The binder covered a largely hydrophobic surface on the target, a peptidase M10 metallopeptidase domain-containing protein from a Candidatus Helarchaeota archaeon. Leucine, valine and phenylalanine side chains lined a helix and neighbouring loops, with lysine and aspartate at one edge.

Target sequence: MSMEKFAPDLYNMSEWALLRLFRVVTGLKLVYNPDLKRISLITLDDVEDAIIETISDLVSAEFEIQIEPVGKPIEYRNSTRGHFLNTSRLTSKLKKILPSDKETALMVVTNYWLSPTPFLLSRILHTIFPILGITYLLDGICYVTTLDGRLTKELIQFAAIHEVGHLLGLHGYPLTWLRKKKNREKEK

Starting sequence of the 68-residue minibinder: MSITEIIVFVIEKFFSKDEKKFRKVMRKAFEKNLDPEEALELAKKNGFSKEQQEAFLFLYNLLKAHAG

Predicted starting complex, target first:
Amino acid sequence: MSMEKFAPDLYNMSEWALLRLFRVVTGLKLVYNPDLKRISLITLDDVEDAIIETISDLVSAEFEIQIEPVGKPIEYRNSTRGHFLNTSRLTSKLKKILPSDKETALMVVTNYWLSPTPFLLSRILHTIFPILGITYLLDGICYVTTLDGRLTKELIQFAAIHEVGHLLGLHGYPLTWLRKKKNREKEK
Amino acid sequence: MSITEIIVFVIEKFFSKDEKKFRKVMRKAFEKNLDPEEALELAKKNGFSKEQQEAFLFLYNLLKAHAG
Repeated sequence: MSMEKFAPDLYNMSEWALLRLFRVVTGLKLVYNPDLKRISLITLDDVEDAIIETISDLVSAEFEIQIEPVGKPIEYRNSTRGHFLNTSRLTSKLKKILPSDKETALMVVTNYWLSPTPFLLSRILHTIFPILGITYLLDGICYVTTLDGRLTKELIQFAAIHEVGHLLGLHGYPLTWLRKKKNREKEK
Repeated sequence: MSITEIIVFVIEKFFSKDEKKFRKVMRKAFEKNLDPEEALELAKKNGFSKEQQEAFLFLYNLLKAHAG
């Protein structure tokens, strides 16, 4: 997916609609983590080091958050089928294995296509709108994908900023970041 | 065509006559931060049909993933 075909305003608007629907359905207020200081970075598969460095540098600079790689091997293949990673299943596993910490969140970076549901319905969802990232706010876990190398660095950066923004309660921040980037490109 | 429209469609199709119960059970699942298997069991214990149990789990997975 190229930046020219991506519609960040529509993507961000559908996220806001989903947040409102959550409140209508559950009656709950989401609790965010403005005191987040560290992200433990989990690389499941062979994501390019340059992409990992790009995400790490961006998140550190934009939010003043430390990025620390997870040193333990993570068993994930039971949560995959074909090109898809079942993010609900992996999240359930991760939250049981890794210790809970109010100042630390997990970020999973992967080439797998993200699926919050276990099978065919996720393929249908991706034909409508590709899922670039997911945040499990209650678990302090987020996901960023390269869509098997099909995303540009800019879209990966957008997704990373977006998902960390969800953890912090900064909805709409990806558009703010994009506007800042456009202004810097006008320098000269 | 959006994920939001899919969620509304599934709620209307499977829970239109059980809306209050659906909302209460879904709220409880999020309050306890249940794993998907635990959420399915909660729906079963609260008397949802097999079809409703599957729809409930689908909605829980989508809402949990996009609630952030």

All structures and effects described here came from computational predictions assessed at the interface, and none was measured. Each mutant was made from the incumbent, the best binder so far, and compared with it. Replacements were kept only where stated.

## Mutant 1

With tryptophan in place of the binder's Phe22, isoleucine in place of Arg23 and lysine in place of Arg27, predicted affinity fell sharply. No reliable complex emerged. Phe22 had rested on target Val25, while Arg27 had hydrogen-bonded to the backbone of target Thr26 and Gly27, an arrangement lysine's single amino group may reproduce poorly.

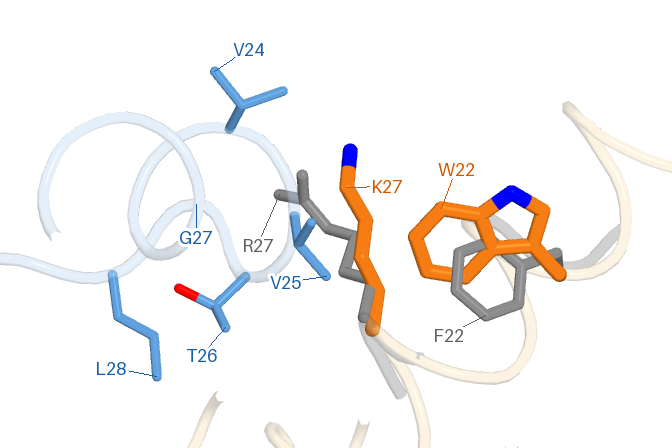
Lysine in place of Arg27 and tryptophan in place of Phe22 near target Val25 to Leu28, with old side chains gray, new ones orange and target residues blue. These views use one predicted model apiece and draw its polar contacts as dashes; the description keeps to bonds found in a majority of the models.

## Mutant 2

Tyrosine in place of Met1, glutamate in place of Arg23 and valine in place of Ala65 sent computed binding far down. The binder could not be placed with confidence. Met1 and Arg23 had only grazed the target, whereas Ala65 had sat against target Pro116 and Tyr136, where branching may be awkward.

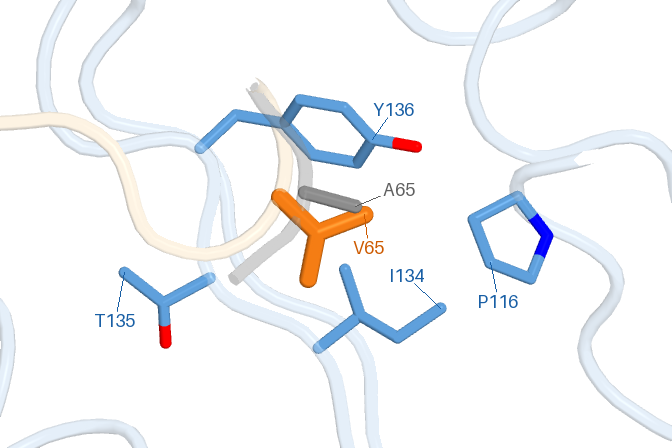
Valine in place of Ala65, near target Pro116 and Tyr136.

## Mutant 3

Glutamine in place of both Met1 and Glu31 left predicted affinity about level, and the incumbent stayed. Binder position 1 remained peripheral. Gln31 leaned on target Leu28 as glutamate had, suggesting that this contact did not need the charge.

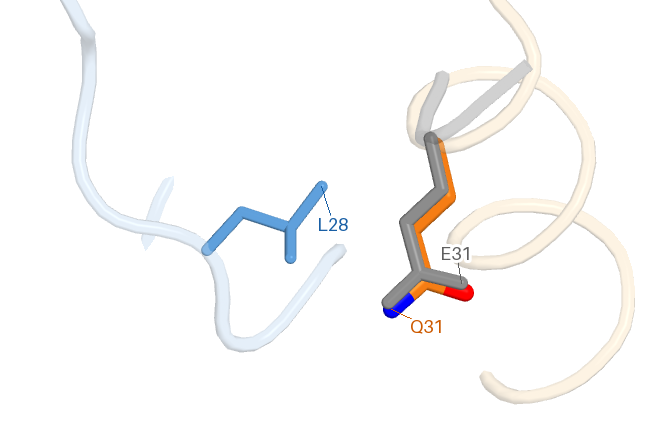
Glutamine in place of Glu31, beside target Leu28.

## Mutant 4

This mutant had lysine in place of Arg23, aspartate in place of Asn61 and isoleucine in place of Ala67. It came out ahead in the prediction and became the incumbent. Lys23 settled against target Val25. Asp61 still touched target Thr117 and added a hydrogen bond to Ser88, whose hydroxyl suits a carboxylate. Ile67 reached target Phe22 and Leu30, where alanine had made no lasting contact, although this packing did not persist in later models. Any of the three could have helped.

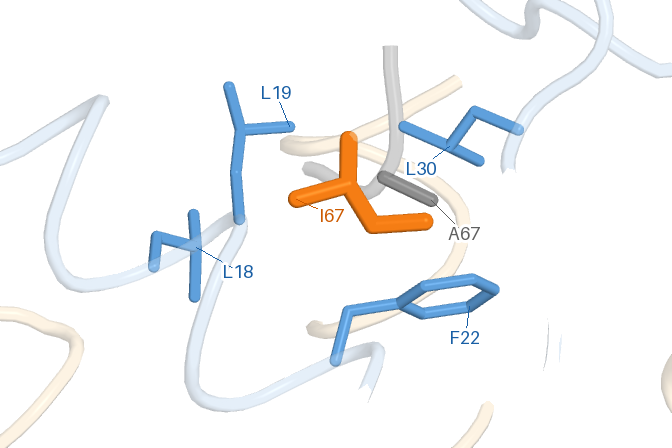
Isoleucine in place of Ala67, near target Phe22 and Leu30.

## Mutant 5

Computed binding went down with tryptophan in place of Phe22 and asparagine in place of Arg27. The shorter Asn27 kept the hydrogen bond to target Thr26 but reached neither Gly27 nor Leu28. Trp22 stayed on target Val25, yet the binder's Lys23 and Met26 left that residue, perhaps displaced by the larger ring.

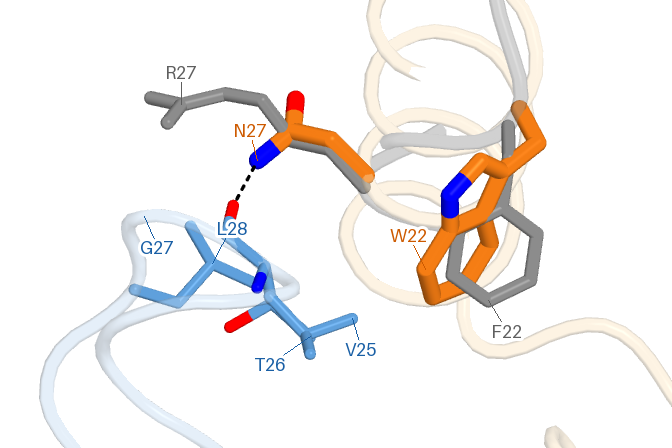
Asparagine in place of Arg27 and tryptophan in place of Phe22, near target Val25 to Leu28.

## Mutant 6

Leucine in place of Ile3, tyrosine in place of Ile11 and isoleucine in place of Asp61 put the binder far behind in the prediction. Ile61 had no polar group to preserve the hydrogen bond to target Ser88. Leu3 kept target Phe129 but lost Leu18, and the binder's Tyr11 found no stable partner. The binder's Phe58 also parted from target Thr117.

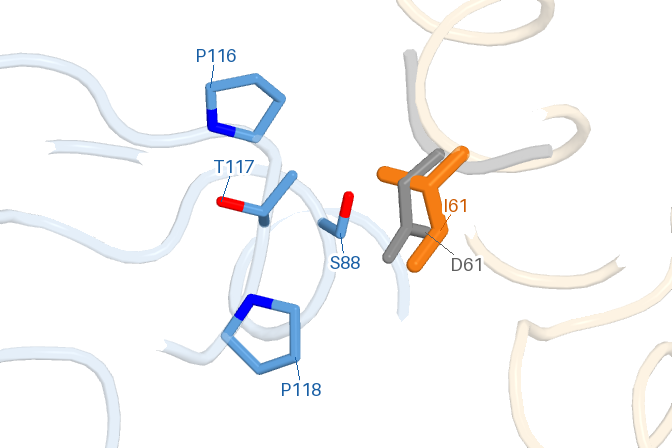
Isoleucine in place of Asp61, near target Ser88 and Thr117.

## Mutant 7

With alanine in place of Thr4 and phenylalanine in place of Asp35, predicted affinity rose, and both were carried forward. Ala4 traded a hydrogen bond to target Leu18's backbone and contact with Leu21 for packing on Ala17 and Leu18. Asp35 had hydrogen-bonded to target Ser92 and formed salt bridges with Lys95 and Lys96. Phe35 lay against the same residues, plausibly using the lysines' hydrocarbon stems, while the binder's Glu37 took up a salt bridge with target Lys96.

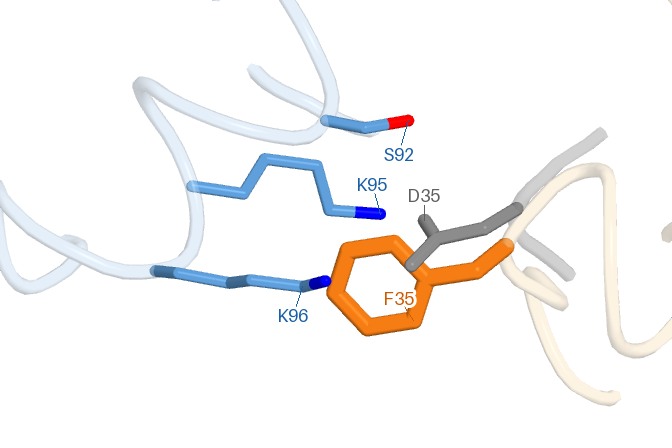
Phenylalanine in place of Asp35, beside target Ser92, Lys95 and Lys96.

## Mutant 8

Alanine in place of Glu31, aspartate in place of Asn33 and lysine in place of Leu63 lowered computed binding steeply. The model found no convincing arrangement. Asn33 had hydrogen-bonded to target Asp139, which would probably repel an aspartate. The other replacements shortened the side chain on target Leu28 and put a charge near hydrophobic target Phe22 and Val25.

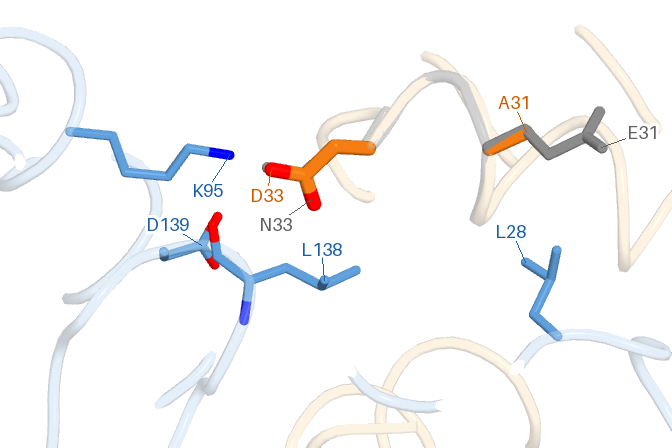
Aspartate in place of Asn33 and alanine in place of Glu31, overlaid on the incumbent's pose near target Leu28, Leu138 and Asp139.

## Mutant 9

Given phenylalanine in place of Ile3, leucine in place of Arg27 and alanine in place of Gly68, the binder came out behind in the prediction. Phe3 added contacts with target Leu125 and Ile131, and Ala68 paired its backbone with target Leu132 and Gly133. Leu27, however, could not make arginine's hydrogen bonds, and the binder's Lys23 and Glu31 lost their packing. These losses may have outweighed the gains.

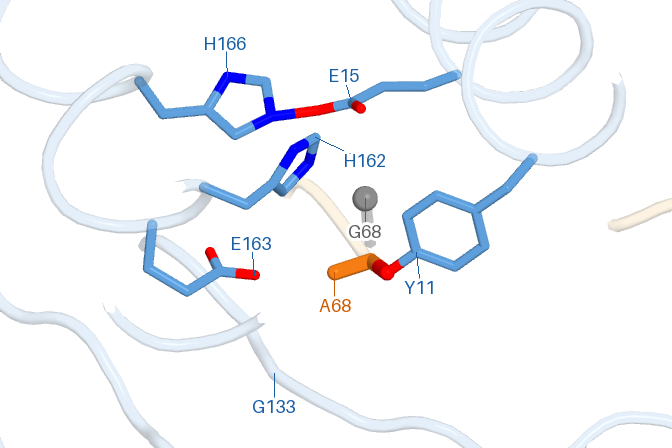
Alanine in place of Gly68, near target Tyr11, Gly133 and His162.

## Mutant 10

Predicted affinity fell a long way with glutamate in place of Arg27, valine in place of Phe30 and tyrosine in place of Lys64. The complex was too uncertain to read. Glutamate could not donate arginine's hydrogen bonds, and tyrosine could not keep Lys64's salt bridge to target Asp139. Valine shrank a side chain that had touched target Phe22, Thr26 and Leu138, but its share was unknown.

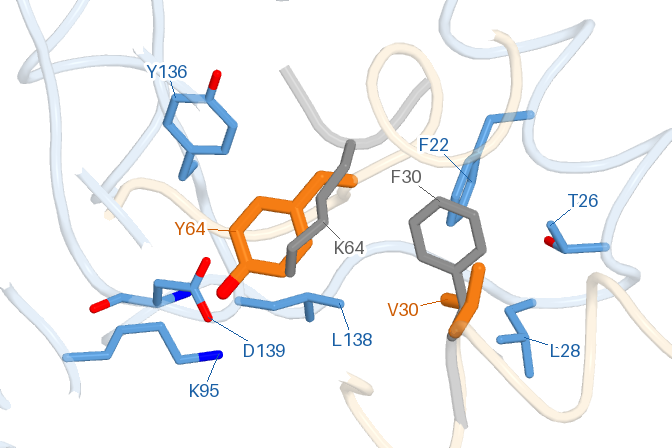
Tyrosine in place of Lys64 and valine in place of Phe30, overlaid on the incumbent's pose near target Phe22, Tyr136 and Asp139.

## Mutant 11

Glutamate in place of Arg27, proline in place of Glu31 and methionine in place of Ile67 drove computed binding down heavily. The binder shifted, and although Met67 gained target Pro116, Ile131 and Ile134, Glu27 lacked arginine's hydrogen bonds and Asn33 lost target Leu138 and Asp139. Pro31 only brushed target Leu28 and may have distorted the binder's second helix.

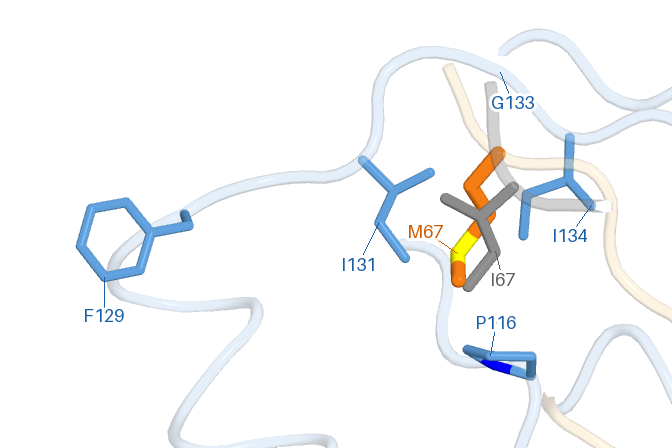
Methionine in place of Ile67, near target Pro116, Ile131 and Ile134.

## Mutant 12

The binder finished far behind in the prediction with leucine in place of Ala4, phenylalanine in place of Lys23 and valine in place of Phe58. Val58 touched target Pro118 instead of Thr117 and Leu121, probably too short to span them. Leu4 lost alanine's close packing, and the binder's Val8 left target Leu21. Phe23 merely kept target Val25.

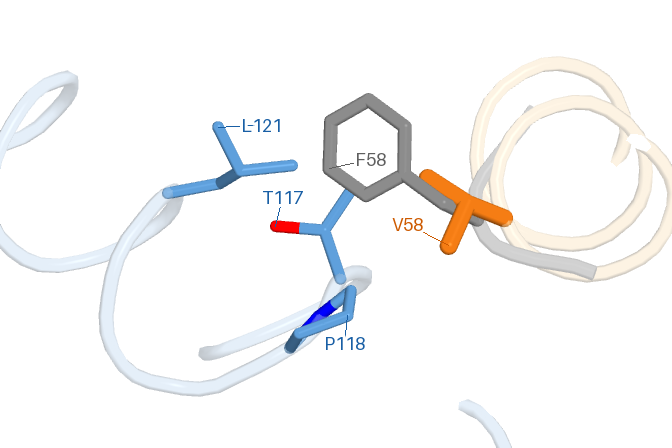
Valine in place of Phe58, near target Thr117, Pro118 and Leu121.

## Mutant 13

Valine in place of Ile7, leucine in place of Glu37 and valine in place of Ala65 lowered predicted affinity. Val7 still met target Leu21, but uncharged Leu37 forfeited the salt bridge to target Lys96. Val65 kept target Tyr136 while exchanging Pro116 for Ile134, and the binder's Ala4 slipped off target Leu18.

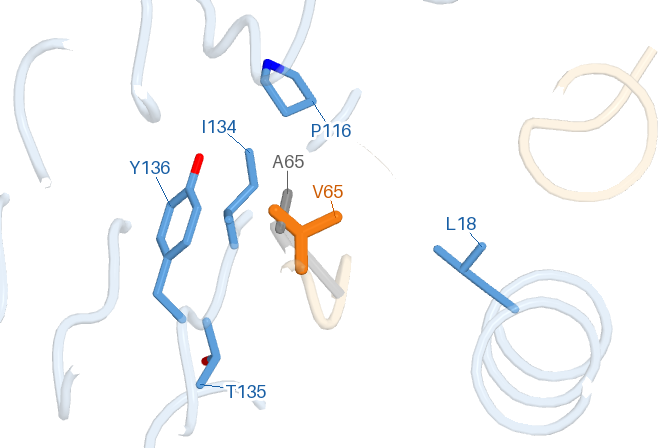
Valine in place of Ala65, near target Pro116, Ile134 and Tyr136.

## Mutant 14

When leucine stood in place of Phe30, Asn33 and Phe35, computed binding went down drastically. No dependable pose remained. Leu33 could not hydrogen-bond to target Asp139, and the rings that had covered target Phe22 and the Lys95 region were gone. Which loss mattered most was unresolved.

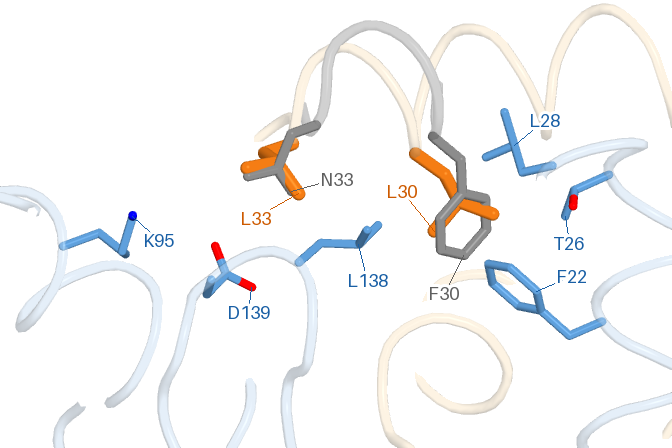
Leucine in place of Phe30 and Asn33, near target Phe22, Leu138 and Asp139.

## Mutant 15

With valine in place of Ala4, tyrosine in place of Glu37 and aspartate in place of Ile67, predicted affinity fell markedly. Val4 kept alanine's partners, though the binder's Ile3 lost target Leu18. Tyr37 gave up the salt bridge to target Lys96, and Asp67 brought a charge close to target Leu18, probably a poor match.

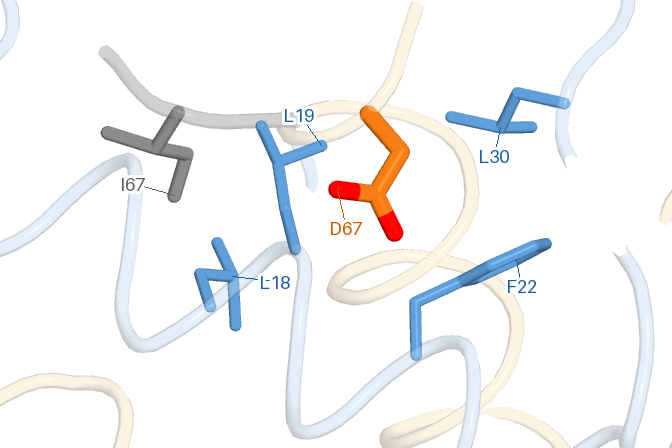
Aspartate in place of Ile67 near target Leu18, Phe22 and Leu30, with the incumbent overlaid on the mutant's pose.

## Mutant 16

Arginine in place of both Lys23 and Ala65, with tyrosine in place of Phe35, left the binder far behind in the prediction. Its position on the target was uncertain, so contacts offered no explanation. Arginine may have been too bulky for Ala65's site beside target Pro116 and Tyr136.

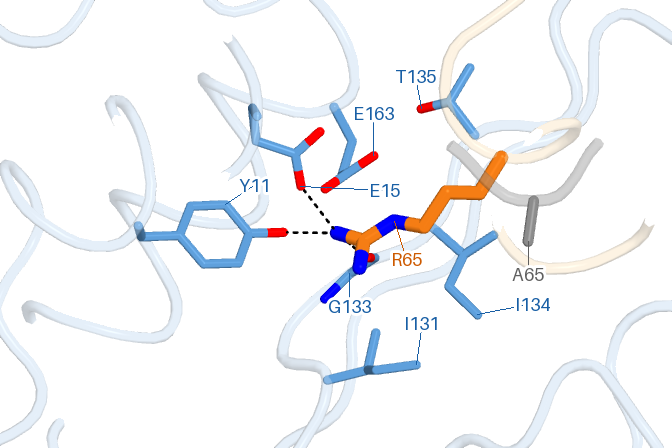
Arginine in place of Ala65, near target Ile131, Ile134 and Thr135.

## Mutant 17

Computed binding went up with valine in place of Phe30, glutamine in place of His66 and serine in place of Gly68, making this the incumbent. Where histidine had made no sustained contact, Gln66 paired its backbone with target Thr135 and lay against Leu30 and His166. Ser68, replacing a barely engaged glycine, hydrogen-bonded to target Glu15, His162 and Glu163 and paired with the backbone of Leu132 and Gly133. This strand-like pairing may have anchored the binder's tail.

Val30 kept target Phe22 and Thr26 and exchanged Leu138 for Leu28, so valine alone was unlikely to explain mutant 10.

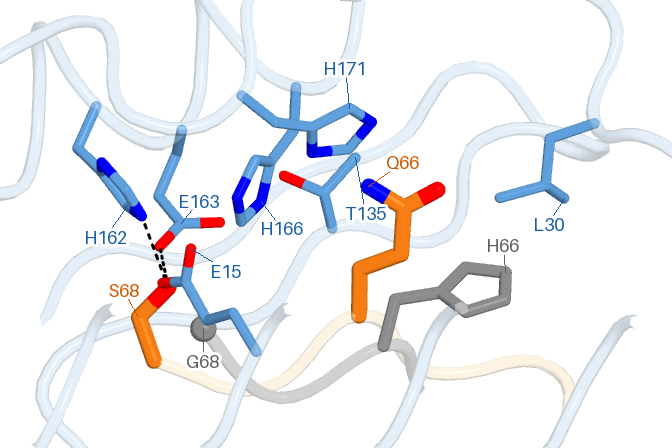
Serine in place of Gly68 and glutamine in place of His66, near target Glu15, Thr135, His162 and Glu163.

## Mutant 18

Methionine in place of Ala4 and tyrosine in place of both Phe35 and Phe58 brought a large fall in predicted affinity. Met4 and Tyr35 actually gained packing, on target Ala17 and Leu21 and on Ser92 respectively. Tyr58 kept target Thr117 but swapped Pro118 and Leu121 for Phe119. Its hydroxyl may have suited that hydrophobic patch poorly, though the contacts did not fully explain the drop.

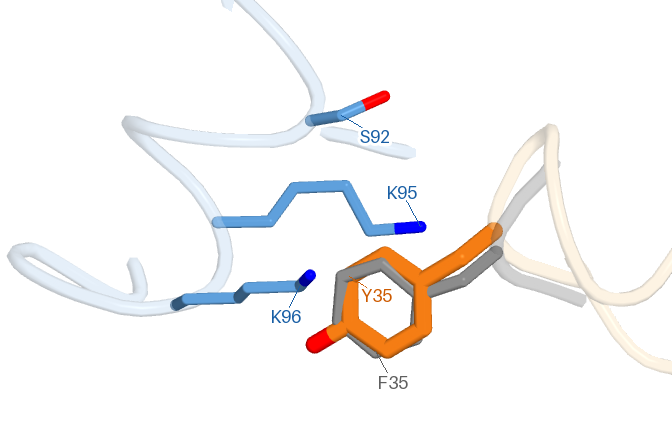
Tyrosine in place of Phe35, beside target Ser92, Lys95 and Lys96.

## What the target favored

Mutant 17 was the best overall, combining the replacements of mutants 4, 7 and 17, and came out far ahead of the start in the prediction, with a confidently modelled interface.

Final sequence: MSIAEIIVFVIEKFFSKDEKKFKKVMRKAVEKNLFPEEALELAKKNGFSKEQQEAFLFLYDLLKAQIS

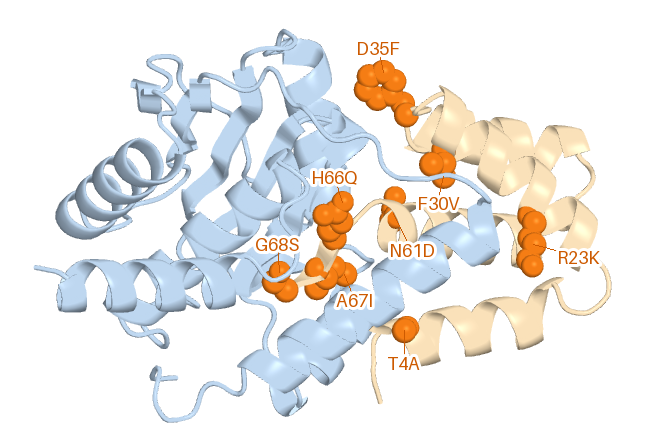
The final complex, with the target pale blue, the binder pale orange and side chains that differ from the start as orange spheres.

Because replacements came in groups, individual preferences remained inferences. The predictions favored hydrophobic binder residues at positions 3, 7, 8, 22, 30 and 63 over target Leu18, Leu21, Phe22 and Val25, with Phe58 on target Leu121 and Phe35 along target Lys95 and Lys96. They favored polar partners around this core: the binder's Arg27 for the target's Thr26 and Gly27 backbone, Asn33 and Lys64 for target Asp139, Glu37 for target Lys96, and Asp61 for target Ser88. At the tail, they favored Gln66 and Ser68 pairing with the target's strand, flanking a hydrophobic Ile67.

The predictions argued against replacing the binder's Arg27, Asn33, Glu37 or Phe58, enlarging Ala4 or Ala65, and putting tryptophan at position 22 or tyrosine at 35. Extra packing did not secure better computed binding when those polar contacts were lost.